Recognition of a Bacterial SH3 Domain-Containing Protein by a Nanobody

The target was an SH3 domain-containing protein from the Bacillus cereus group, possibly represented by just one domain. Its site comprised strands and neighbouring loops bearing charged, polar and hydrophobic side chains.

Target sequence: GNAPEPTPPSNDGVGVVTITADVLRVRTGPGTNYGIVKNVHQGETYQSWGIQNGWYNVGGDQWVSGEYVRFKG

Starting nanobody (VHH): EVQLLESGGGLVQPGGSLRLSCAASGFTLSSYDMSWVRQAPGKGPEWVSGIFSDDGSTYYAASVKGRFTISRDNSKNTLYLQMNSLRAEDTAVYYCARATEDAFSPYGEPRGQGTLVTVSS

Computed backbone of the complex, before any changes:
């Protein structure tokens, strides 16, 4: 491959997340101290745009805890 | 010290009803997301129902939706599961648990020792 820079340890979190919890909160930021936006359900898939503090960004101000997703980069 | 004590299980015929109780001590139940989880003999744990602490919204696994109702009585620090129209496949040990923050899943700590529900003719 032609990679000018190796993937950082976090792999930037860009890829697809699949929700593994039966119900999972979506928050406005990467932590439990941020407000709640909505809930998502087991088996739903989302494009992830990055990872911060163990949380995947699933678009705009929408973040899910990495503890309850399967990530595929 | 955080403790959860489930009760109300027993032997019931198909179509019957039971109400499970979960007495919480060592913490304020209304400050935590709470779940009921069950485990049938020889099977892995299955999430049954949950209630979010912030807005009291309730959620149910598809296998029990419409038959079971989770509720809480904050003055008694107690969580309930009303189980109606019971079926043989509902036979399991039922546990109440503090849900992990942000998620309902079959796993949660702390939880009690469980109460056995047997649905059989």
């Amino acid at each position: 491959g032609n990679a000018p820079e190796p993937t950082p340890p976090s792999n930037d979190g860009v890829g697809v997340v699949t929700i593994t919890a039966d119900v999972l909160r979506v928050r406005t930021g990467p932590g439990t101290n941020y407000g709640i936006v909505k809930n998502v359900h087991q088996g739903e898939t989302y494009q992830s745009w990055g990872i911060q503090n163990g949380w995947y960004n699933v678009g705009g101000d929408q973040w899910v805890s990495g503890e309850y997703v399967r990530f595929k980069g | 010290e955080v403790q959860l004590l489930e009760s109300g299980g027993g032997l019931v015929q198909p179509g019957g009803s039971l109400r499970l109780s979960c007495a919480a001590s060592g913490f304020t139940l209304s400050s935590y997301d709470m779940s009921w989880v069950r485990q049938a003999p020889g099977k892995g744990p299955e999430w049954v129902s949950g209630i979010f602490s912030d807005d009291g919204s309730t959620y149910y696994a598809a296998s029990v939706k419409g038959r079971f109702t989770i509720s809480r009585d904050n003055s008694k620090n107690t969580l309930y599961l009303q189980m109606n129209s019971l079926r043989a496949e509902d036979t399991a040990v039922y546990y109440c648990a503090r849900a992990t923050e942000d998620a309902f899943s079959p796993y949660g700590e702390p939880r009690g020792q469980g109460t056995l529900v047997t649905v059989s003719s």

Numbering is sequential along each chain and follows no antibody scheme. The target's strands supplied Asp22, Val23, Leu24, Arg25, Arg27, Asn39, His41, Trp55 and Ser65, and its loops Ala21, Thr32, Ile36 and Tyr68. The nanobody faced them mainly with its CDR2 and CDR3 loops. All structures and binding outcomes were computed, not measured. Each design was made from, and compared with, the best so far, called the template.

Design 1. Under the CDR3 replacements Asp102 to Arg, Phe104 to Leu and Ser105 to Thr, predicted binding was far worse. Asp102 had formed a salt bridge with target Arg27, and Phe104 had rested against target Val23. No reliable complex emerged, so repulsion between the arginines is only a plausible explanation.

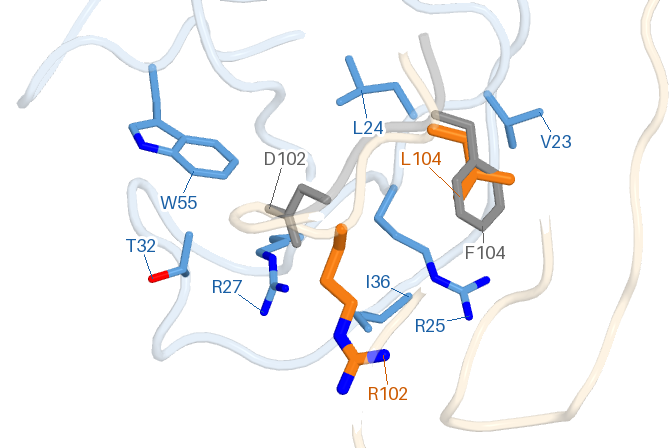
Asp102 to Arg and Phe104 to Leu, with old side chains gray, new ones orange, and target residues, including Val23, Arg25 and Arg27, blue. In every panel, a dashed line is a polar contact in that particular model; the discussion ignores those that don't recur across predictions.

Design 2. The variant with Asp55 to Asn in CDR2 and Asp102 to Gly had lower predicted affinity than the template. Glycine kept the backbone hydrogen bond to target Arg25 but lost the packing against both target arginines and the salt bridge to Arg27. Binder Asp55 had only grazed the target, making position 102 the likelier cause.

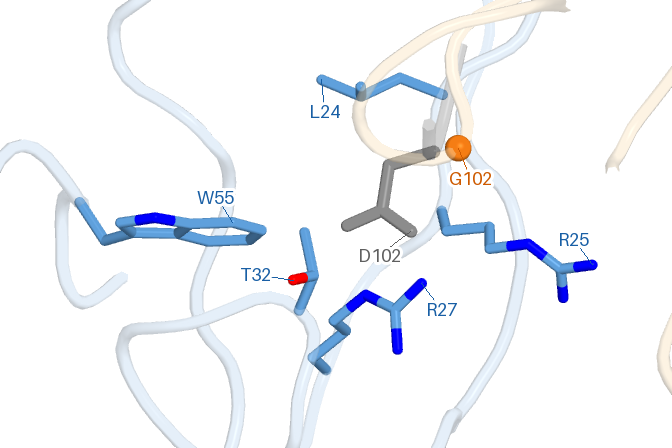
Asp102 to Gly beside target Arg25 and Arg27.

Design 3. All told, the Asp102 to Asn, Phe104 to Lys and Ser105 to Phe variant was predicted to bind far more weakly. Its placement was uncertain. Neutralising the partner of target Arg27 and bringing a charge towards hydrophobic target Val23 may both have hurt.

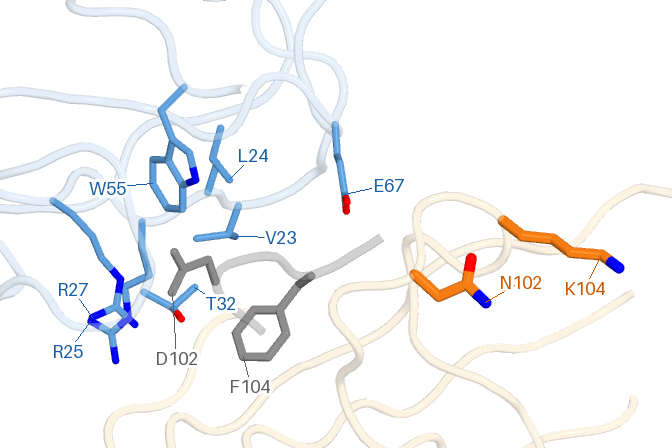
Asp102 to Asn and Phe104 to Lys, overlaid on the template's pose, near target Val23 and Arg27.

Design 4. Under Asp102 to Glu, Ser105 to Thr and Gly108 to Ala, all in CDR3, predicted binding was better, and this became the template. Glutamate, one methylene longer, kept the backbone bond and salt bridge, and traded packing against target Arg25 for target Thr32, Trp55 and Tyr68. Thr105 lay against target Ala21 and Tyr68, whereas serine had merely brushed target Asp22. Binder Asp33 and Glu101 gained a salt bridge and a backbone hydrogen bond, respectively, to target Arg25. Ala108 made no lasting contact, so the broader packing at 102 and 105 probably mattered more.

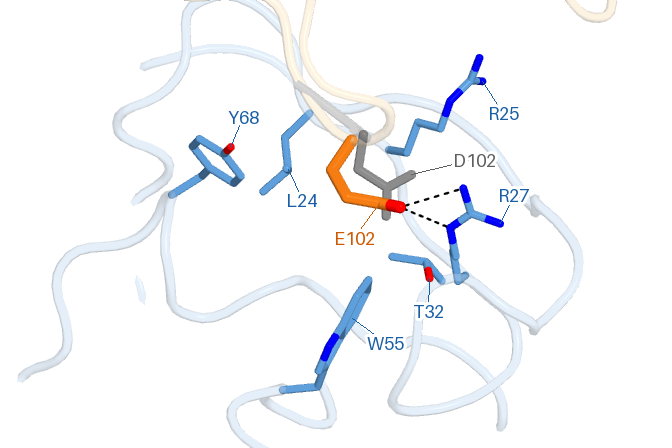
Asp102 to Glu among target Arg27, Thr32, Trp55 and Tyr68.

Design 5. The variant with Asp54 to Leu and Tyr59 to Leu in CDR2, plus Pro106 to His in CDR3, had lower computed affinity. Position 54 lost its salt bridge to target Arg25, while position 59 held target Val23 but released His41 and Asn39. New hydrogen bonds from His106 to target Asp22 apparently did not compensate.

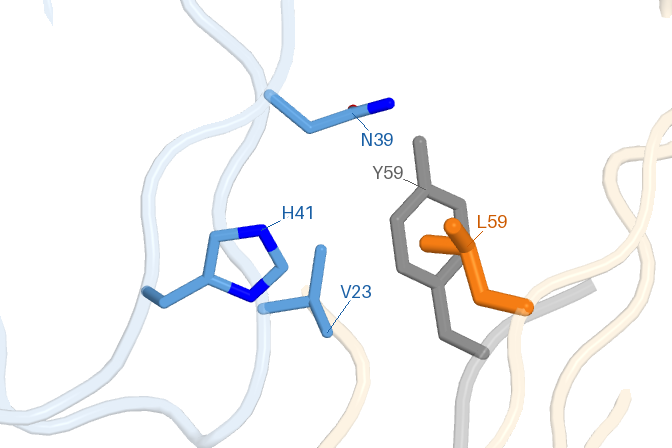
Tyr59 to Leu beside target Val23, Asn39 and His41.

Design 6. Overall, the Phe52 to Ile, Glu102 to Gln and Phe104 to Tyr variant was expected to bind far more weakly. Phe52, in CDR2, had touched target Val23, Arg25 and Asn39. No dependable arrangement was found, but losing that ring, or the charge facing target Arg27, could have contributed.

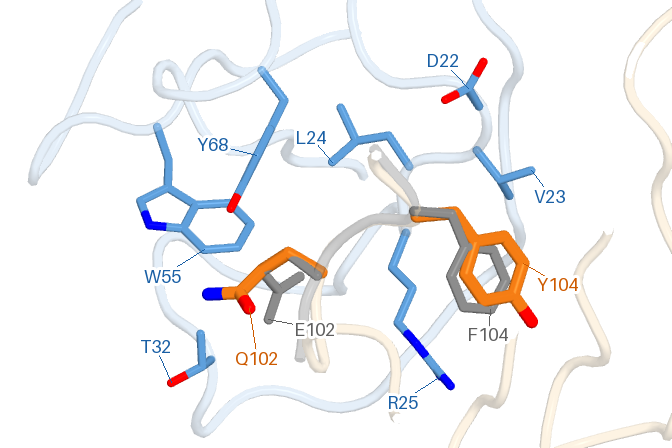
Glu102 to Gln and Phe104 to Tyr near target Val23, Arg25 and Trp55.

Design 7. Under Thr58 to Pro, Glu102 to Asp and Phe104 to Met, predicted binding was about the same, and the template stayed. Position 58, in CDR2, made no steady contact either way. Aspartate packed less widely but preserved the salt bridge. Methionine reproduced phenylalanine's backbone bonds to target Asp22 and Val23 and its packing against the latter, suggesting that a ring was dispensable.

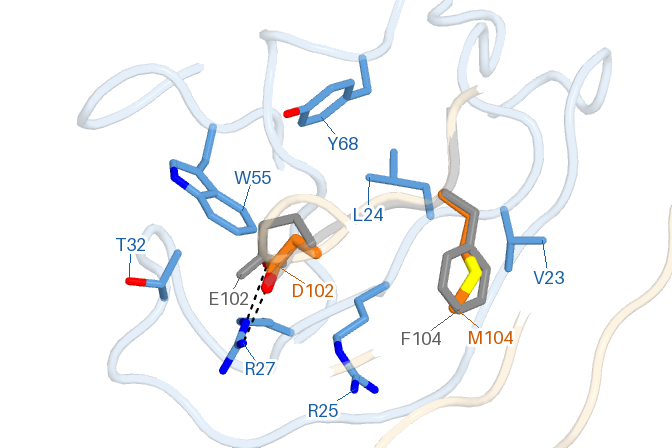
Glu102 to Asp and Phe104 to Met near target Val23, Arg25 and Arg27.

Design 8. The variant with Phe52 to Arg, plus Thr100 to Ser and Glu101 to Arg in CDR3, had higher predicted affinity and became the template. Arg52 gave up target Val23 but hydrogen-bonded to target Asn39. It lay against target Arg25 despite their like charges, perhaps eased by binder Asp33 and Asp54. Ser100 retained the hydrogen bond to target Tyr68, and Arg101 kept its predecessor's hydrogen bonds while adding packing against target Thr32. No single replacement could be credited.

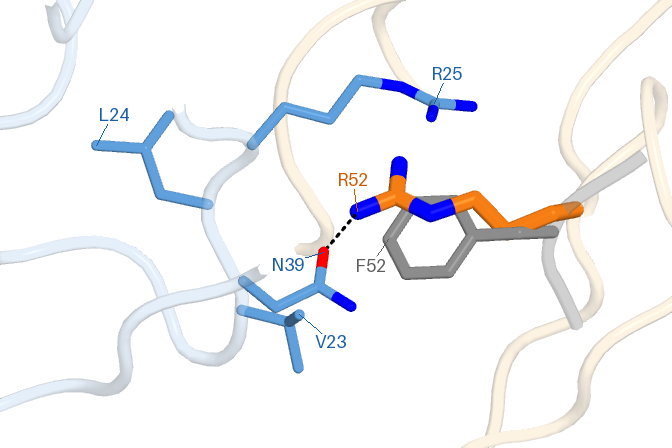
Phe52 to Arg beside target Val23, Arg25 and Asn39.

Design 9. All told, the Tyr59 to Leu and Tyr107 to Asn variant was predicted to bind more strongly, and both replacements were carried forward. Leu59 kept contact with target Val23 but lost target Asn39, and position 107, in CDR3, had no stable contact before or after. The contacts did not explain the gain, though it suggested that Leu59 had not been the main liability in design 5.

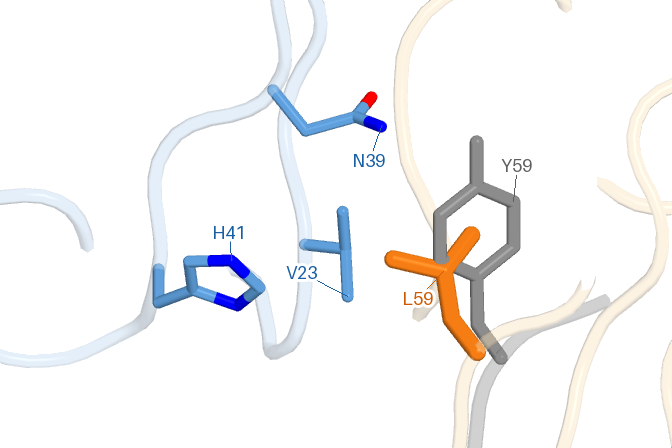
Tyr59 to Leu with target Val23, Asn39 and His41.

Design 10. Under Ala103 to Tyr and Pro106 to Leu in CDR3, modelled binding was far worse. The complex could not be placed with confidence. Ala103 had sat against target Tyr68, between two residues bonded to the target's backbone, where a large ring may not have fitted. Losing proline may also have loosened the loop.

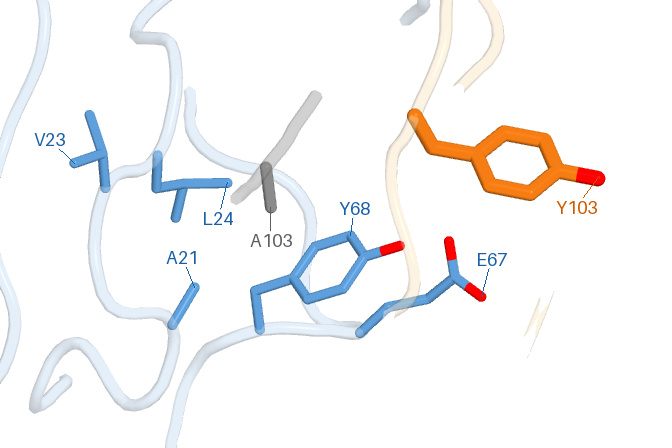
Ala103 to Tyr, overlaid on the template's pose, near target Leu24 and Tyr68.

Design 11. The variant with Arg52 to Phe, Leu59 to Tyr and Arg101 to Glu had lower predicted affinity. The restored rings regained packing against target Val23 and His41, but position 52 lost its hydrogen bond to target Asn39, and position 101 its hold on target Thr32. The result agreed with designs 8 and 9.

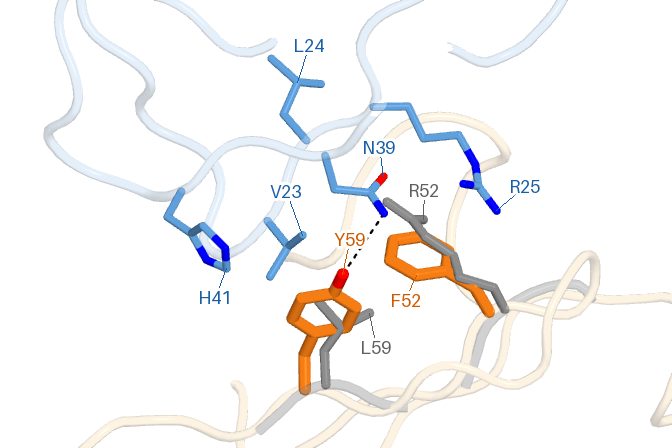
Arg52 to Phe and Leu59 to Tyr near target Val23, Asn39 and His41.

Design 12. Taken together, Ser100 to Asn, Arg101 to His and Glu102 to Asp were predicted to weaken binding greatly. Asn100 still bonded to target Tyr68, but His101 lost the hydrogen bond to target Thr32. Asp102 kept its salt bridge without packing against target Arg27, Thr32 or Tyr68. Since design 7 had tolerated aspartate, the combination may have been responsible.

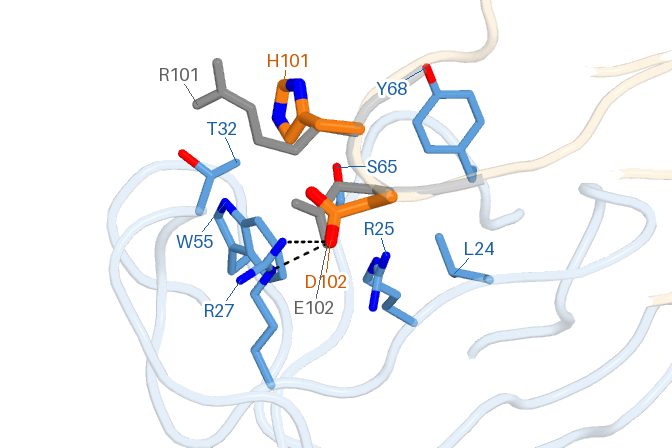
Glu102 to Asp and Arg101 to His near target Arg27, Thr32 and Tyr68.

Design 13. Under Arg52 to Phe, Ser100 to Thr and Glu102 to Thr, predicted binding was far worse. No trustworthy complex resulted. Phe52 and Thr100 had both served in earlier templates, so suspicion fell on Thr102, which had no charge to offer target Arg27.

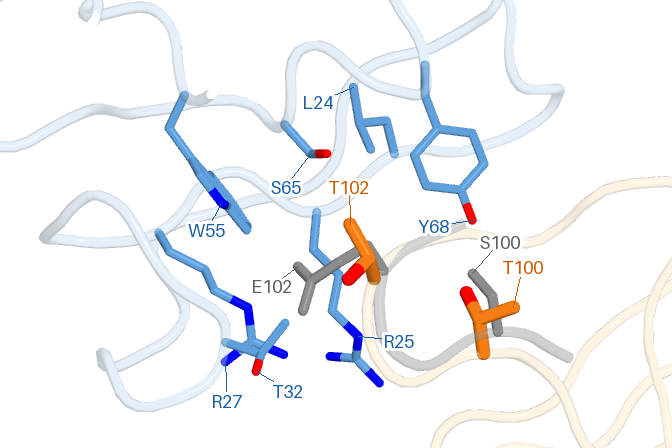
Glu102 to Thr and Ser100 to Thr near target Arg27, Trp55 and Tyr68.

Design 14. The variant with Arg52 to Asn, Asp54 to Ser and Thr105 to Lys had far lower computed affinity. Its orientation was unresolved. It removed an acidic partner of target Arg25 and put a long cation where threonine had met target Ala21 and Tyr68, either of which could have been costly.

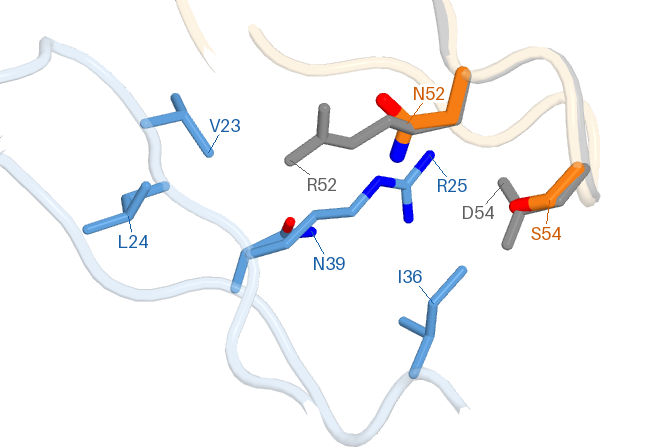
Arg52 to Asn and Asp54 to Ser, overlaid on the template's pose, near target Arg25 and Asn39.

Design 15. All told, the Arg52 to Tyr, Leu59 to Gly and Thr105 to Tyr variant was expected to bind far more weakly. No clear binding mode appeared. Glycine lacked the side chain that had covered target Val23, and the tyrosines may have crowded the interface.

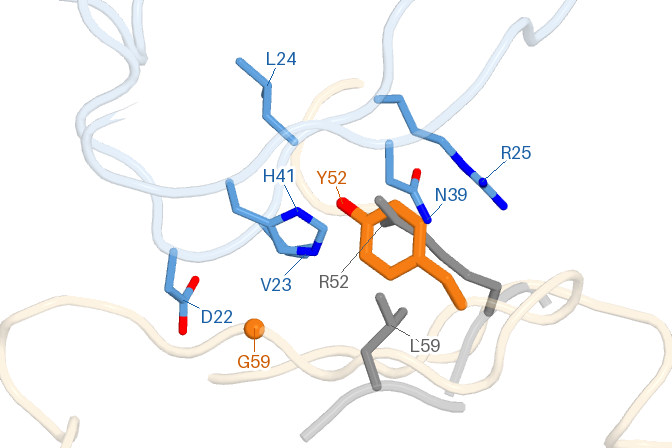
Arg52 to Tyr and Leu59 to Gly near target Val23, Arg25 and Asn39.

Design 16. Under Ser100 to Ile, Glu102 to Val and Phe104 to Tyr, predicted binding was far worse. New contacts could not be assigned, but the hydrocarbon side chains at 100 and 102 presumably forfeited the hydrogen bond to target Tyr68 and the salt bridge to target Arg27.

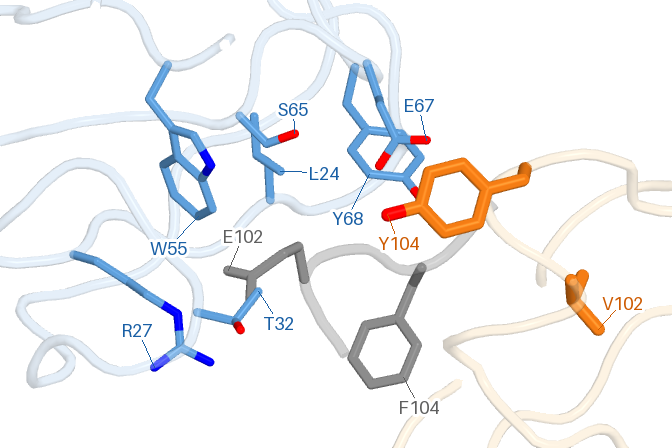
Glu102 to Val and Phe104 to Tyr, overlaid on the template's pose, near target Arg27, Trp55 and Tyr68.

Design 17. The variant with Asp54 to Gln, Ala103 to Ile and Phe104 to Trp had far lower predicted affinity. It found no convincing fit. Possible causes were the lost charge beside target Arg25 and added bulk where CDR3 had met target Val23 and Tyr68.

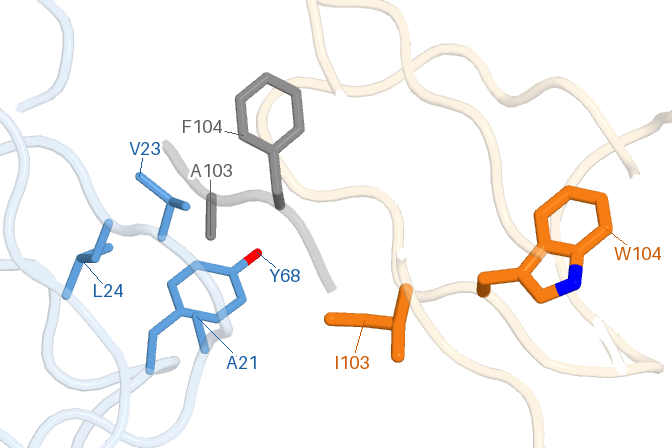
Ala103 to Ile and Phe104 to Trp, overlaid on the template's pose, near target Val23 and Tyr68.

The best overall was design 9, which also carried the replacements of designs 4 and 8. Its interface was modelled with confidence, and its predicted binding was far better than the starting nanobody's.

Final sequence: EVQLLESGGGLVQPGGSLRLSCAASGFTLSSYDMSWVRQAPGKGPEWVSGIRSDDGSTLYAASVKGRFTISRDNSKNTLYLQMNSLRAEDTAVYYCARASREAFTPNAEPRGQGTLVTVSS

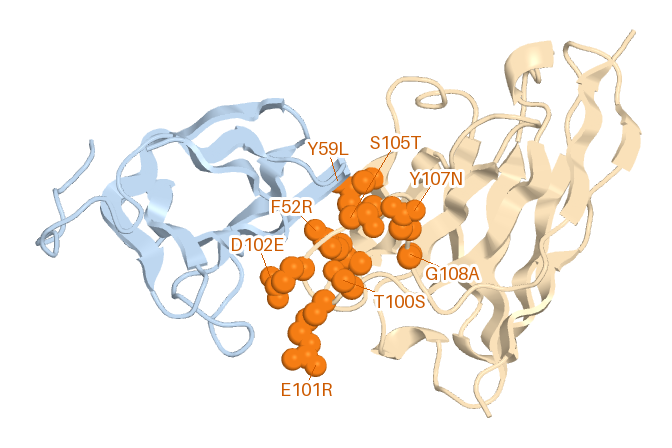
The whole final complex, with the target pale blue, the binder pale orange and side chains that differ from the start as orange spheres.

The predictions favoured a CDR3 that paired its backbone with target Asp22, Val23 and Arg25 through binder positions 102 and 104. They preferred an acid at 102 facing target Arg27, with glutamate packing most widely, a small residue at 103, and phenylalanine or methionine at 104. Small hydroxyl side chains at 100 and 105 suited target Tyr68. Binder Asp33 and Asp54 met target Arg25, framework Trp47 and CDR2 Leu59 covered target Val23, and arginines at 52 and 101 reached target Asn39 and Thr32. Designs were disfavoured when they removed the acid at 54 or 102, or put bulky residues at 103 or 105, although each such replacement was seen only alongside others.